Predicted effects of paired swaps in a nanobody against a DUF4468 domain-containing protein

The target was a DUF4468 domain-containing protein from the bacterial family Chitinophagaceae; the sequence used may be only one domain of it.

Target sequence: MRYLFLLAALLPFTVSFSQDVTLTKGETVNYLKKKLNEINGEYTVRIGAATSLDDKYVANPYLYFNESIITFSYSLYFRPYSTTSLPSLFCGYSFTFNPMYIDTIYAPSTGSGLMSVWLKRGNGKYVCTCSQYYPQFNKNESTSLISWPVPINDPDYANKIRKALLHLRDLLKAEDDPFGG

The binder was a nanobody, numbered here sequentially along its chain.

Starting binder sequence: QVQLVESGGGLVQAGGSLRLSCAASGRTSSTNAMGWFRQAQGKEREFVATIFKKYGETYYTNSVKGRFTISRDDATNTVYLQMNSLKPEDTAIYYCAAASGAYVPFTFFDESYDYWGQGTQVTVSS

Folding the sequences together gives this model.
Amino acid sequence: MRYLFLLAALLPFTVSFSQDVTLTKGETVNYLKKKLNEINGEYTVRIGAATSLDDKYVANPYLYFNESIITFSYSLYFRPYSTTSLPSLFCGYSFTFNPMYIDTIYAPSTGSGLMSVWLKRGNGKYVCTCSQYYPQFNKNESTSLISWPVPINDPDYANKIRKALLHLRDLLKAEDDPFGG
Amino acid sequence: QVQLVESGGGLVQAGGSLRLSCAASGRTSSTNAMGWFRQAQGKEREFVATIFKKYGETYYTNSVKGRFTISRDDATNTVYLQMNSLKPEDTAIYYCAAASGAYVPFTFFDESYDYWGQGTQVTVSS
């Protein structure tokens, strides 16, 4: 009796619509974590000859999700001069935000490996902790902009991150106002 | 195509103030961020400040925060840099820069900006 009633009540919520049913929050977060692991150590933010900064690559990308809050972090390292040189840190970045406040996600510009995730005004926190040689870039402040690393010149990867973030936004909006309109 | 013209540079005593202007012309509806960079003699060009059309969001390099204020007049497509409490180390050529679309994920990268002015000299004497 109890299980049969619970099964009948749960089936509308737990039954997939088909083999192409959209991901849950947990599955979407796990997808984002998997995609981030793919770029560890392989990504370069290309900076043109007119700047003082060398090419940089992403290290230690990390995403933590608790109920409705993402903490997203990564470090940028200078490209080593040779295969025997150790890379040097430029800055470590950390962003804390609720994806339901995502407003617009823009593709990276040509040659850039950073995607712009815009939040509704002031709904993010930005912490930048930089090497002793770049203390002028240390920050701890509110932000509307999340800088999301993606492989240079890979629009398919960037689009998959965008779709996953927007999907997570929509799931969180539905939880916040399940009968909204 | 966007063209940027800076003005308002000059000589000022330490502790003084200047207001730089950057007038944008051409396809300005596509410029979503405008900002200022500066280059002191013998140094690399460095980020100063940026303002986005979106929310009027502003970003500053730490050395100018609290002294400089960036603002925008959408009616005239002009961006201003109000520089107060000027120091000799603020002496530089100041360049206006603009980015099309929303391709400015980090404000301090030169490559985030598609259009550049020719610069205006600011000299701060002791």

The site lay mostly on target strands. Its middle was greasy and aromatic, with Leu76, Phe90, Tyr93, Phe95, Leu114 and Tyr126, and Ile47 sat on a nearby loop. Charged and polar target residues, among them Asp103, Lys120, Lys139 and Glu141, lay around it. In the starting model, the binder's second binding loop (CDR2) covered target Trp118 and its surroundings, while the long third loop (CDR3) lay over the greasy middle. Structures and outcomes alike were computed, not measured: every effect reported here rests on how a structure prediction model scored the interface.

Trial 1 combined two swaps, Tyr55 to Glu in CDR2 and Phe109 to Leu in CDR3. Tyr55 had hydrogen-bonded to target Asp103 and to the backbone of Leu119, and had lain against Lys120, Arg121 and Ser144. Phe109 had rested on target Ile47. The pair was predicted to be, relative to the baseline, strongly detrimental to binding the target, and the baseline stayed as it was. The model gave no trustworthy placement for either new side chain. A likely contributor is charge, since Glu55 would put a negative group where Tyr55 had met Asp103.

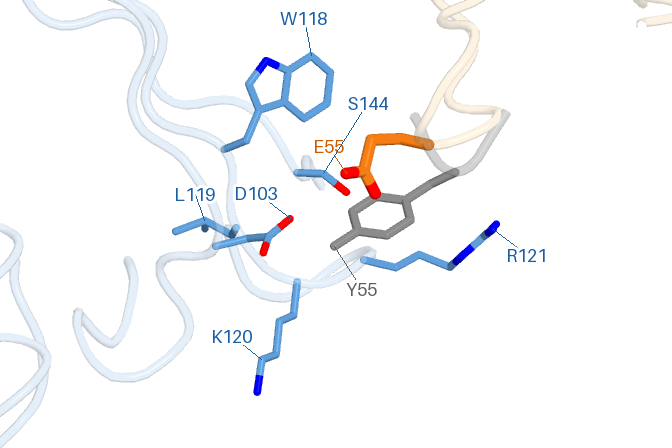
Close-up of Tyr55 to Glu, with the old side chain in gray, the new one in orange and target residues Asp103, Trp118, Leu119, Lys120, Arg121 and Ser144 in blue. The close-ups each come from a single predicted structure, whose polar contacts are dashed; only those that persist from model to model count as bonds in the text.

Trial 2 made two swaps in CDR3, Phe106 to Ile and Phe109 to Ser. Phe106 had lain against target Tyr93, Leu114 and Ser147, and Phe109 against Ile47. The two swaps were expected to make the binder hold the target about as well as before, so the baseline was kept. Ile106 turned to target Phe95, Tyr126 and Ser147, and its backbone hydrogen-bonded to Ser147. Ser109 still touched Ile47, but Phe108 lost its contact with target Phe137. Perhaps the new greasy contacts of Ile106 offset what was lost.

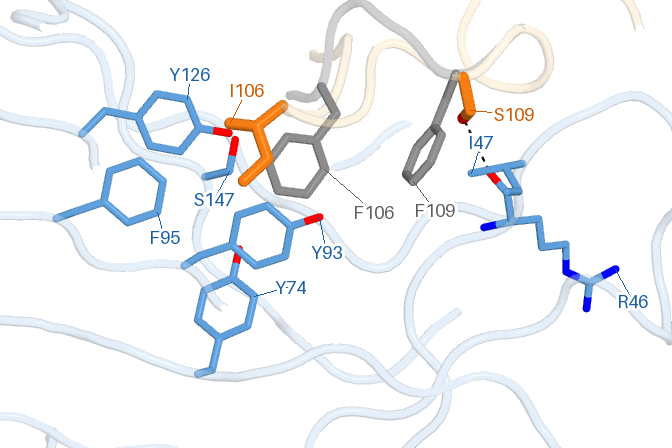
Close-up of Phe106 to Ile and Phe109 to Ser, with target residues Ile47, Tyr93, Phe95, Tyr126 and Ser147 among those drawn.

Trial 3 paired Phe52 to Ile with Tyr59 to Lys, both in CDR2. Phe52 had sat against target Trp118 and Leu145, and Tyr59 had hydrogen-bonded to Thr143. Judged against the baseline, the variant's predicted hold on the target was much looser, and neither swap was kept. The model could not place the new side chains reliably. Ile52 is greasy but lacks the aromatic ring that had faced Trp118, which may have contributed; the shares of the two swaps cannot be separated.

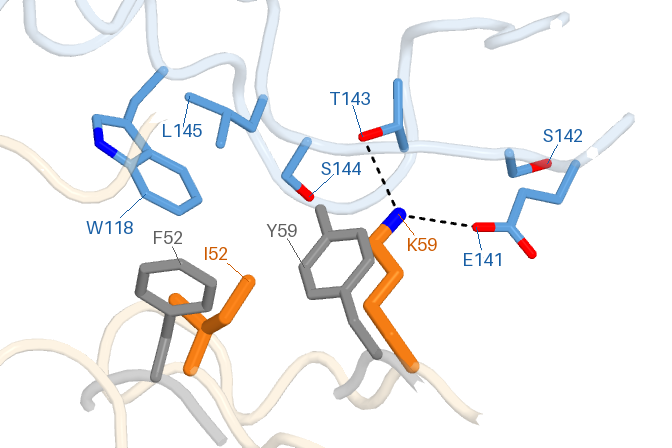
Close-up of Tyr59 to Lys and Phe52 to Ile, with target residues Trp118, Glu141, Thr143, Ser144 and Leu145 among those drawn.

Trial 4 combined Val104 to Leu and Phe106 to Gly in CDR3. Val104 had made only slight contact with target Ser116 and Leu145, whereas Phe106 had covered Tyr93, Leu114 and Ser147. With both swaps in place, the binder was predicted to outperform the baseline, and the pair was carried forward. The binder's pose shifted. Leu104 now lay against target Leu76, Tyr93 and Leu114, while Gly106 touched little. Ala102 met Leu114, the backbone of Tyr103 hydrogen-bonded to Ser147, and Pro105 reached Phe95. The longer greasy side chain at 104 probably suited this greasy area.

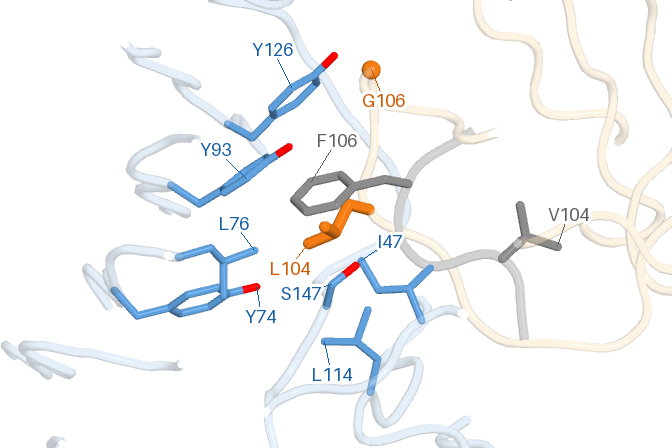
Close-up of Phe106 to Gly and Val104 to Leu, with target residues Leu76, Tyr93, Leu114, Tyr126 and Ser147 among those drawn.

Trial 5 tested Ser100 to Ala together with Leu104 to Ser, again in CDR3. Ser100 had only grazed target Ser109, while Leu104 had lain against Leu76, Tyr93 and Leu114. So, the variant versus the baseline: it was predicted to bind more weakly, and the baseline stood. Ser104 made no steady contact, the pose moved again, and Ala102, Tyr103 and Pro105 each lost a contact. The small, polar Ser104 probably could not replace the greasy surface of Leu104.

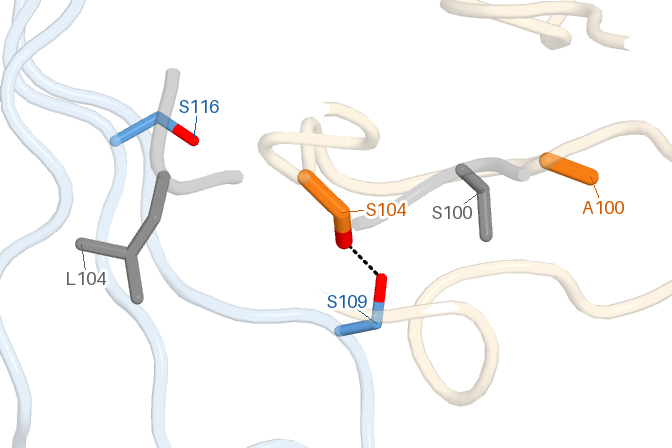
Close-up of Leu104 to Ser and Ser100 to Ala, with target residues Ser109 and Ser116 drawn.

Trial 6 joined Tyr59 to Arg in CDR2 with Tyr103 to Phe in CDR3. Tyr59 had hydrogen-bonded to target Thr143, and the backbone of Tyr103 to Ser147. The pair was predicted to be, relative to the baseline, detrimental to binding the target, and it was dropped. Arg59 only brushed Thr143, whereas Phe103 kept the backbone bond. Contacts from Glu57, Tyr60 and Pro105 were also lost. The missing hydrogen bond at 59 is a plausible part of the cause.

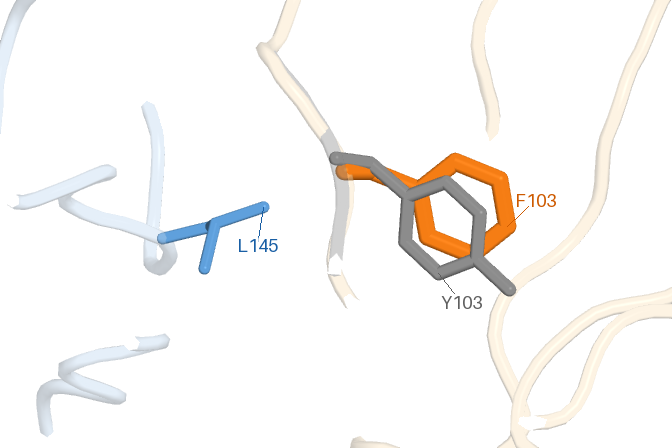
Close-up of Tyr103 to Phe, with target residue Leu145 drawn.

Trial 7 placed Gly at Leu104 and Arg at Phe109, both in CDR3. Leu104 had covered target Leu76, Tyr93 and Leu114; Phe109 had lain against Ile47, Lys56 and Phe90. These swaps were expected to make the binder hold the target far worse, and the baseline was unchanged. Neither new residue had a placement that could be relied on. Gly104 has no side chain to cover the greasy patch, and Arg109 would bring positive charge towards Lys56; either could have hurt.

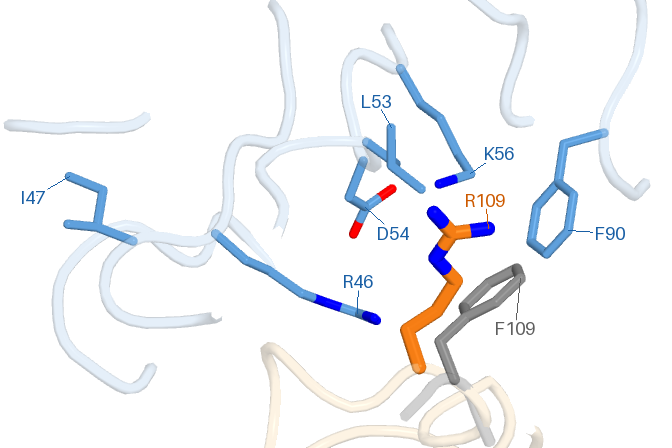
Close-up of Phe109 to Arg, with target residues Ile47, Asp54, Lys56 and Phe90 among those drawn.

Trial 8 kept Leu104 and combined Thr107 to Tyr with Phe109 to Arg. Thr107, in CDR3, had touched target Phe90, Tyr93 and Phe137 and hydrogen-bonded to Tyr93. Phe109 had its contacts with Ile47, Lys56 and Phe90. Judged against the baseline, the variant's predicted hold was looser, and the baseline was retained. Tyr107 hydrogen-bonded to target Asp54, and Arg109 formed a salt bridge with the same residue. Even so, Arg109 sat near the like charge of Lys56, and its greasy contacts were gone, which may have outweighed the gains.

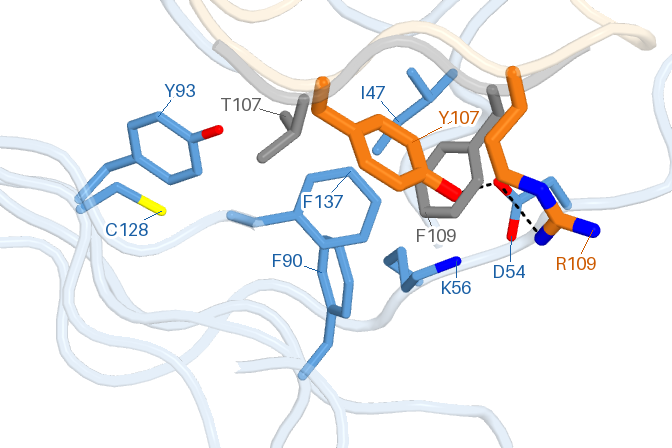
Close-up of Thr107 to Tyr and Phe109 to Arg, with target residues Ile47, Asp54, Lys56, Phe90 and Tyr93 among those drawn.

Trial 9 paired Leu104 to Ala with Thr107 to Tyr. Leu104 still lay against target Leu76, Tyr93 and Leu114, and Thr107 against Phe90, Tyr93 and Phe137, with its bond to Tyr93. With the two swaps in place, the binder was predicted to underperform the baseline by a wide margin, so neither was adopted. Ala104 met Leu145 and its backbone hydrogen-bonded to Ser147, but Tyr107 merely grazed Tyr126. The short Ala probably covered too little of the greasy patch, although the part played by Tyr107 is unresolved.

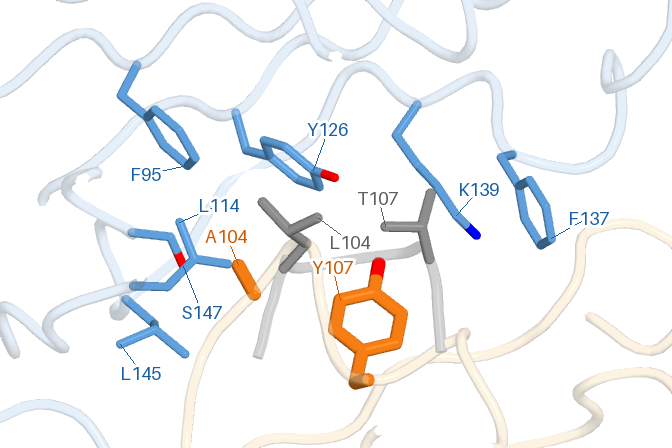
Close-up of Leu104 to Ala and Thr107 to Tyr, with target residues Phe95, Leu114, Tyr126, Leu145 and Ser147 among those drawn.

Trial 10 changed Thr107 to Ala and Phe109 to Tyr. Thr107 had held target Tyr93 by a hydrogen bond as well as by contact; Phe109 had touched Ile47, Lys56 and Phe90. So, the variant versus the baseline: it was predicted to bind more weakly, and the baseline remained. Ala107 still met Phe90 and Phe137 but could not make the side-chain bond to Tyr93. Tyr109 kept only Ile47. Losing that hydrogen bond is one likely reason.

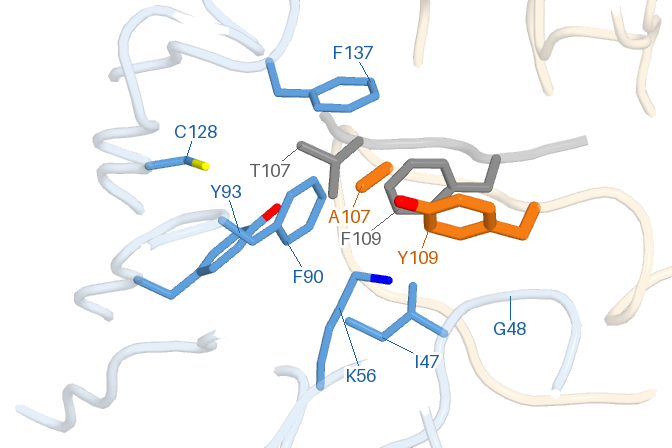
Close-up of Phe109 to Tyr and Thr107 to Ala, with target residues Ile47, Lys56, Phe90, Tyr93 and Phe137 among those drawn.

Trial 11 combined Tyr55 to Met in CDR2 with Ser112 to Arg in CDR3. Tyr55 had hydrogen-bonded to target Asp103 and the Leu119 backbone, and had spread over Trp118, Lys120, Arg121 and Ser144. Ser112 had only skimmed Ile47. The pair was predicted to be, relative to the baseline, severely detrimental to binding the target, and it was not kept. The new side chains could not be placed with confidence. Met55 is greasy but has no hydroxyl for the former hydrogen bonds, a likely part of the loss.

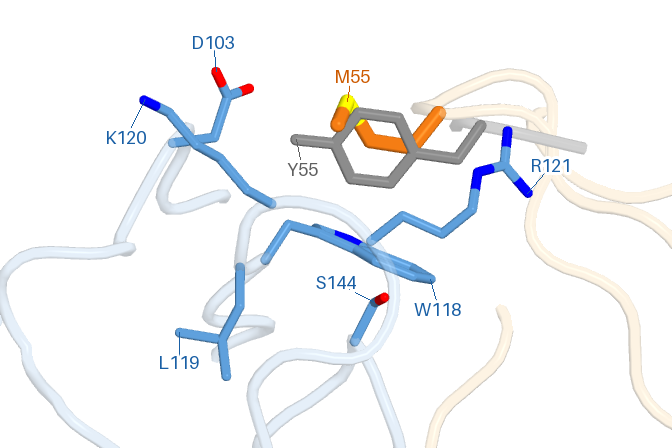
Close-up of Tyr55 to Met, with target residues Asp103, Trp118, Leu119, Lys120, Arg121 and Ser144 drawn.

Trial 12 introduced Asn at both Phe52 and Tyr103. Phe52 had lain against target Trp118, and the backbone of Tyr103 had hydrogen-bonded to Ser147. The swaps were expected to make the binder hold the target worse, leaving the baseline in force. Asn52 still touched Trp118, but Asn103 exchanged its backbone bond for contact with Leu114. Leu104 moved off Leu76 and Tyr93 towards Tyr126 and Leu145. Polar Asn was probably a poor match for these greasy neighbors.

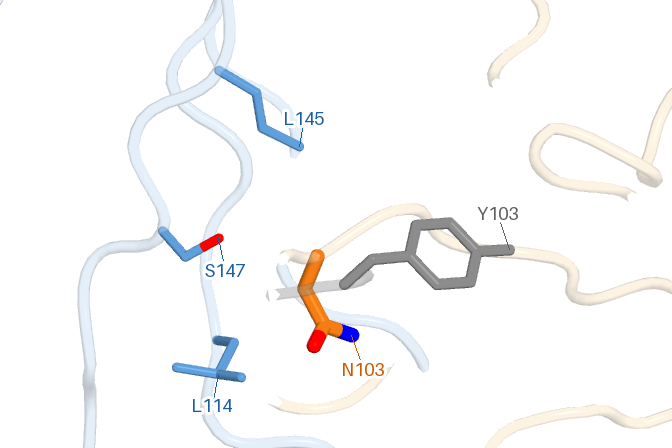
Close-up of Tyr103 to Asn, with target residues Leu114, Leu145 and Ser147 drawn.

Trial 13 tested Tyr55 to Gly with Ala102 to Pro. Tyr55 had made its hydrogen bonds to target Asp103 and the Leu119 backbone, and Ala102, in CDR3, had touched Leu114. Judged against the baseline, the variant's predicted hold was far looser, and both swaps were set aside. No dependable pose emerged for either residue. Gly55 removes the whole side chain that had made those bonds, which probably mattered; the effect of Pro102 cannot be read from this pair.

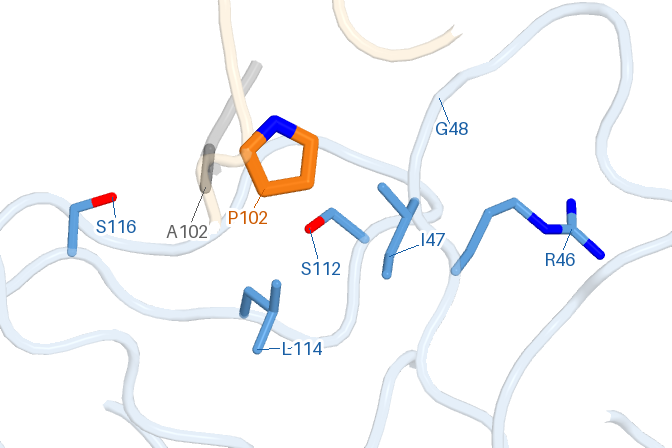
Close-up of Ala102 to Pro, with target residues Ile47, Gly48, Ser112, Leu114 and Ser116 among those drawn.

Trial 14 combined Pro105 to Tyr with Phe109 to Leu in CDR3. Pro105 had sat against target Phe95, Tyr126 and Leu145, and Phe109 against Ile47, Lys56 and Phe90. With both in place, the binder was predicted to underperform the baseline, which was kept. Tyr105 spread over Tyr74, Leu76, Tyr93, Leu114 and Ser147, and Leu109 met Phe90 and Phe137. The bulkier Tyr105 may have crowded its neighbor, as Leu104 lost Leu76.

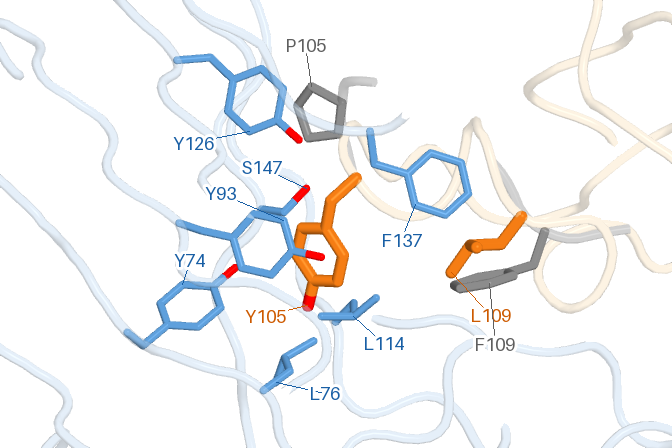
Close-up of Pro105 to Tyr and Phe109 to Leu, with target residues Leu76, Tyr93, Leu114, Phe137 and Ser147 among those drawn.

Trial 15 joined Ala102 to Pro with Phe109 to Leu. Ala102 had touched target Leu114, and Phe109 had touched Ile47, Lys56 and Phe90. So, the variant versus the baseline: it was predicted to bind more tightly, and both swaps were carried forward. Pro102 kept Leu114, while Leu109 rested on Phe90 and Phe137. Leu109 stayed greasy among aromatic residues, which may have helped, but the contacts do not show which swap mattered.

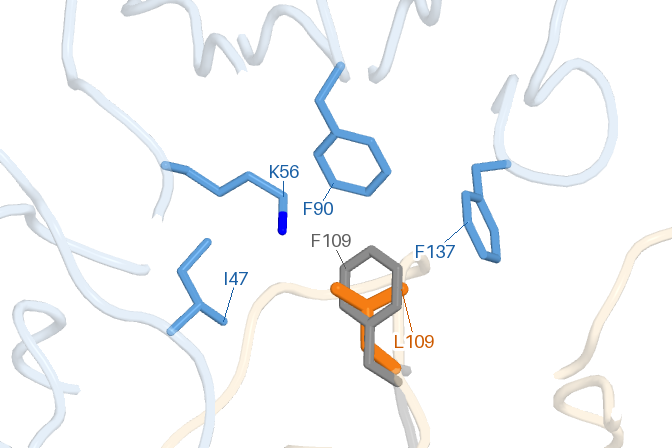
Close-up of Phe109 to Leu, with target residues Ile47, Lys56, Phe90 and Phe137 drawn.

Trial 16 changed Pro102 to Trp and returned Leu109 to Phe. Pro102 had lain against target Leu114, and Leu109 against Phe90 and Phe137. The pair was predicted to be, relative to the baseline, roughly neutral for binding the target, so the baseline stayed. Trp102 reached Ile47, Ser112 and Leu114, and Phe109 touched Ile47 and Phe90. The wider contact of Trp102 brought no clear predicted gain, and the contacts do not say why.

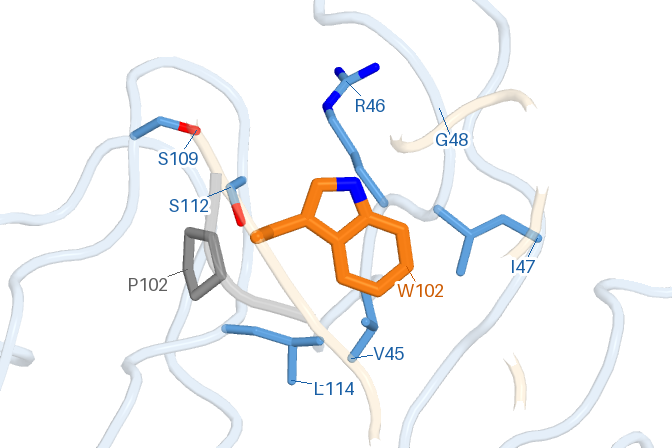
Close-up of Pro102 to Trp, with target residues Ile47, Gly48, Ser109, Ser112 and Leu114 among those drawn.

Trial 17 paired Tyr103 to Leu with Ser112 to Asp in CDR3. The backbone of Tyr103 had hydrogen-bonded to target Ser147, and Ser112 had only skimmed Ile47 and Gly48. The swaps were expected to make the binder hold the target far better, and both were carried forward. Leu103 kept the backbone bond, Asp112 settled against Ile47, and Pro102 gained a backbone-to-backbone hydrogen bond with Gly48. Asn62 lost two hydrogen bonds to target backbone. These modest changes do not fully explain so large a predicted gain.

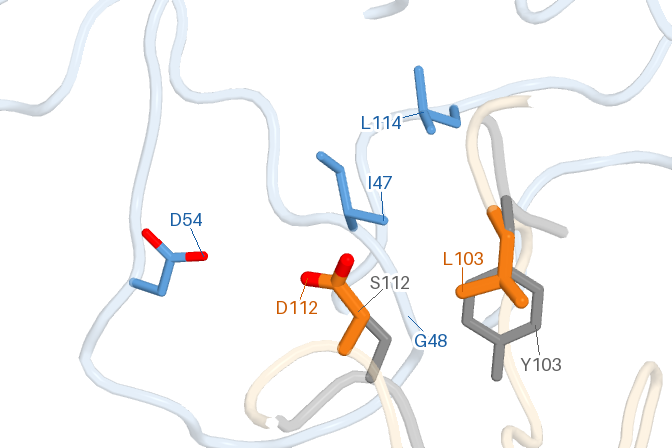
Close-up of Tyr103 to Leu and Ser112 to Asp, with target residues Ile47, Gly48, Asp54 and Leu114 drawn.

The variant from trial 17 was the overall best, predicted to bind far better than the starting design. It carried Pro102, Leu103, Leu104, Gly106, Leu109 and Asp112.

Final binder sequence: QVQLVESGGGLVQAGGSLRLSCAASGRTSSTNAMGWFRQAQGKEREFVATIFKKYGETYYTNSVKGRFTISRDDATNTVYLQMNSLKPEDTAIYYCAAASGPLLPGTFLDEDYDYWGQGTQVTVSS

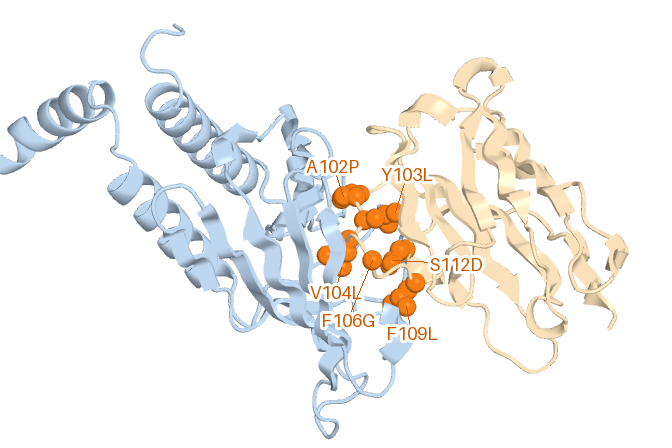
The whole final complex, with the target in pale blue, the binder in pale orange and the side chains that differ from the start as orange spheres.

Taken together, the predictions favor a binder that grips this target with two loops. In CDR2, they favor Tyr at 55, bonded to target Asp103 and the Leu119 backbone: Glu, Met and Gly there all came with large predicted losses, though always beside another swap. They also favor an aromatic residue at 52 against Trp118, and Tyr at 59 near Thr143 rather than Lys or Arg. Lys54, paired with target Asp103, and Glu57, bonded to Ser144, were never varied, so their value is inferred from contacts alone.

In CDR3, position 104 wants a greasy side chain as long as Leu; Ser, Gly and Ala all accompanied predicted losses. Thr107 suits its place beside Tyr93 better than Tyr or Ala did, and compact Pro105 fared better than Tyr. Position 109 favors a greasy residue, Leu or Phe, and Arg near Lys56 is best avoided, although Ser was tolerated in the earlier pose. At 103, Leu did well where Phe and Asn did not, and at 112 Asp did well where Arg did not, but Leu103 and Asp112 arrived together and their shares remain unknown. Pro102 is similarly uncertain, having appeared in both favorable and unfavorable pairs.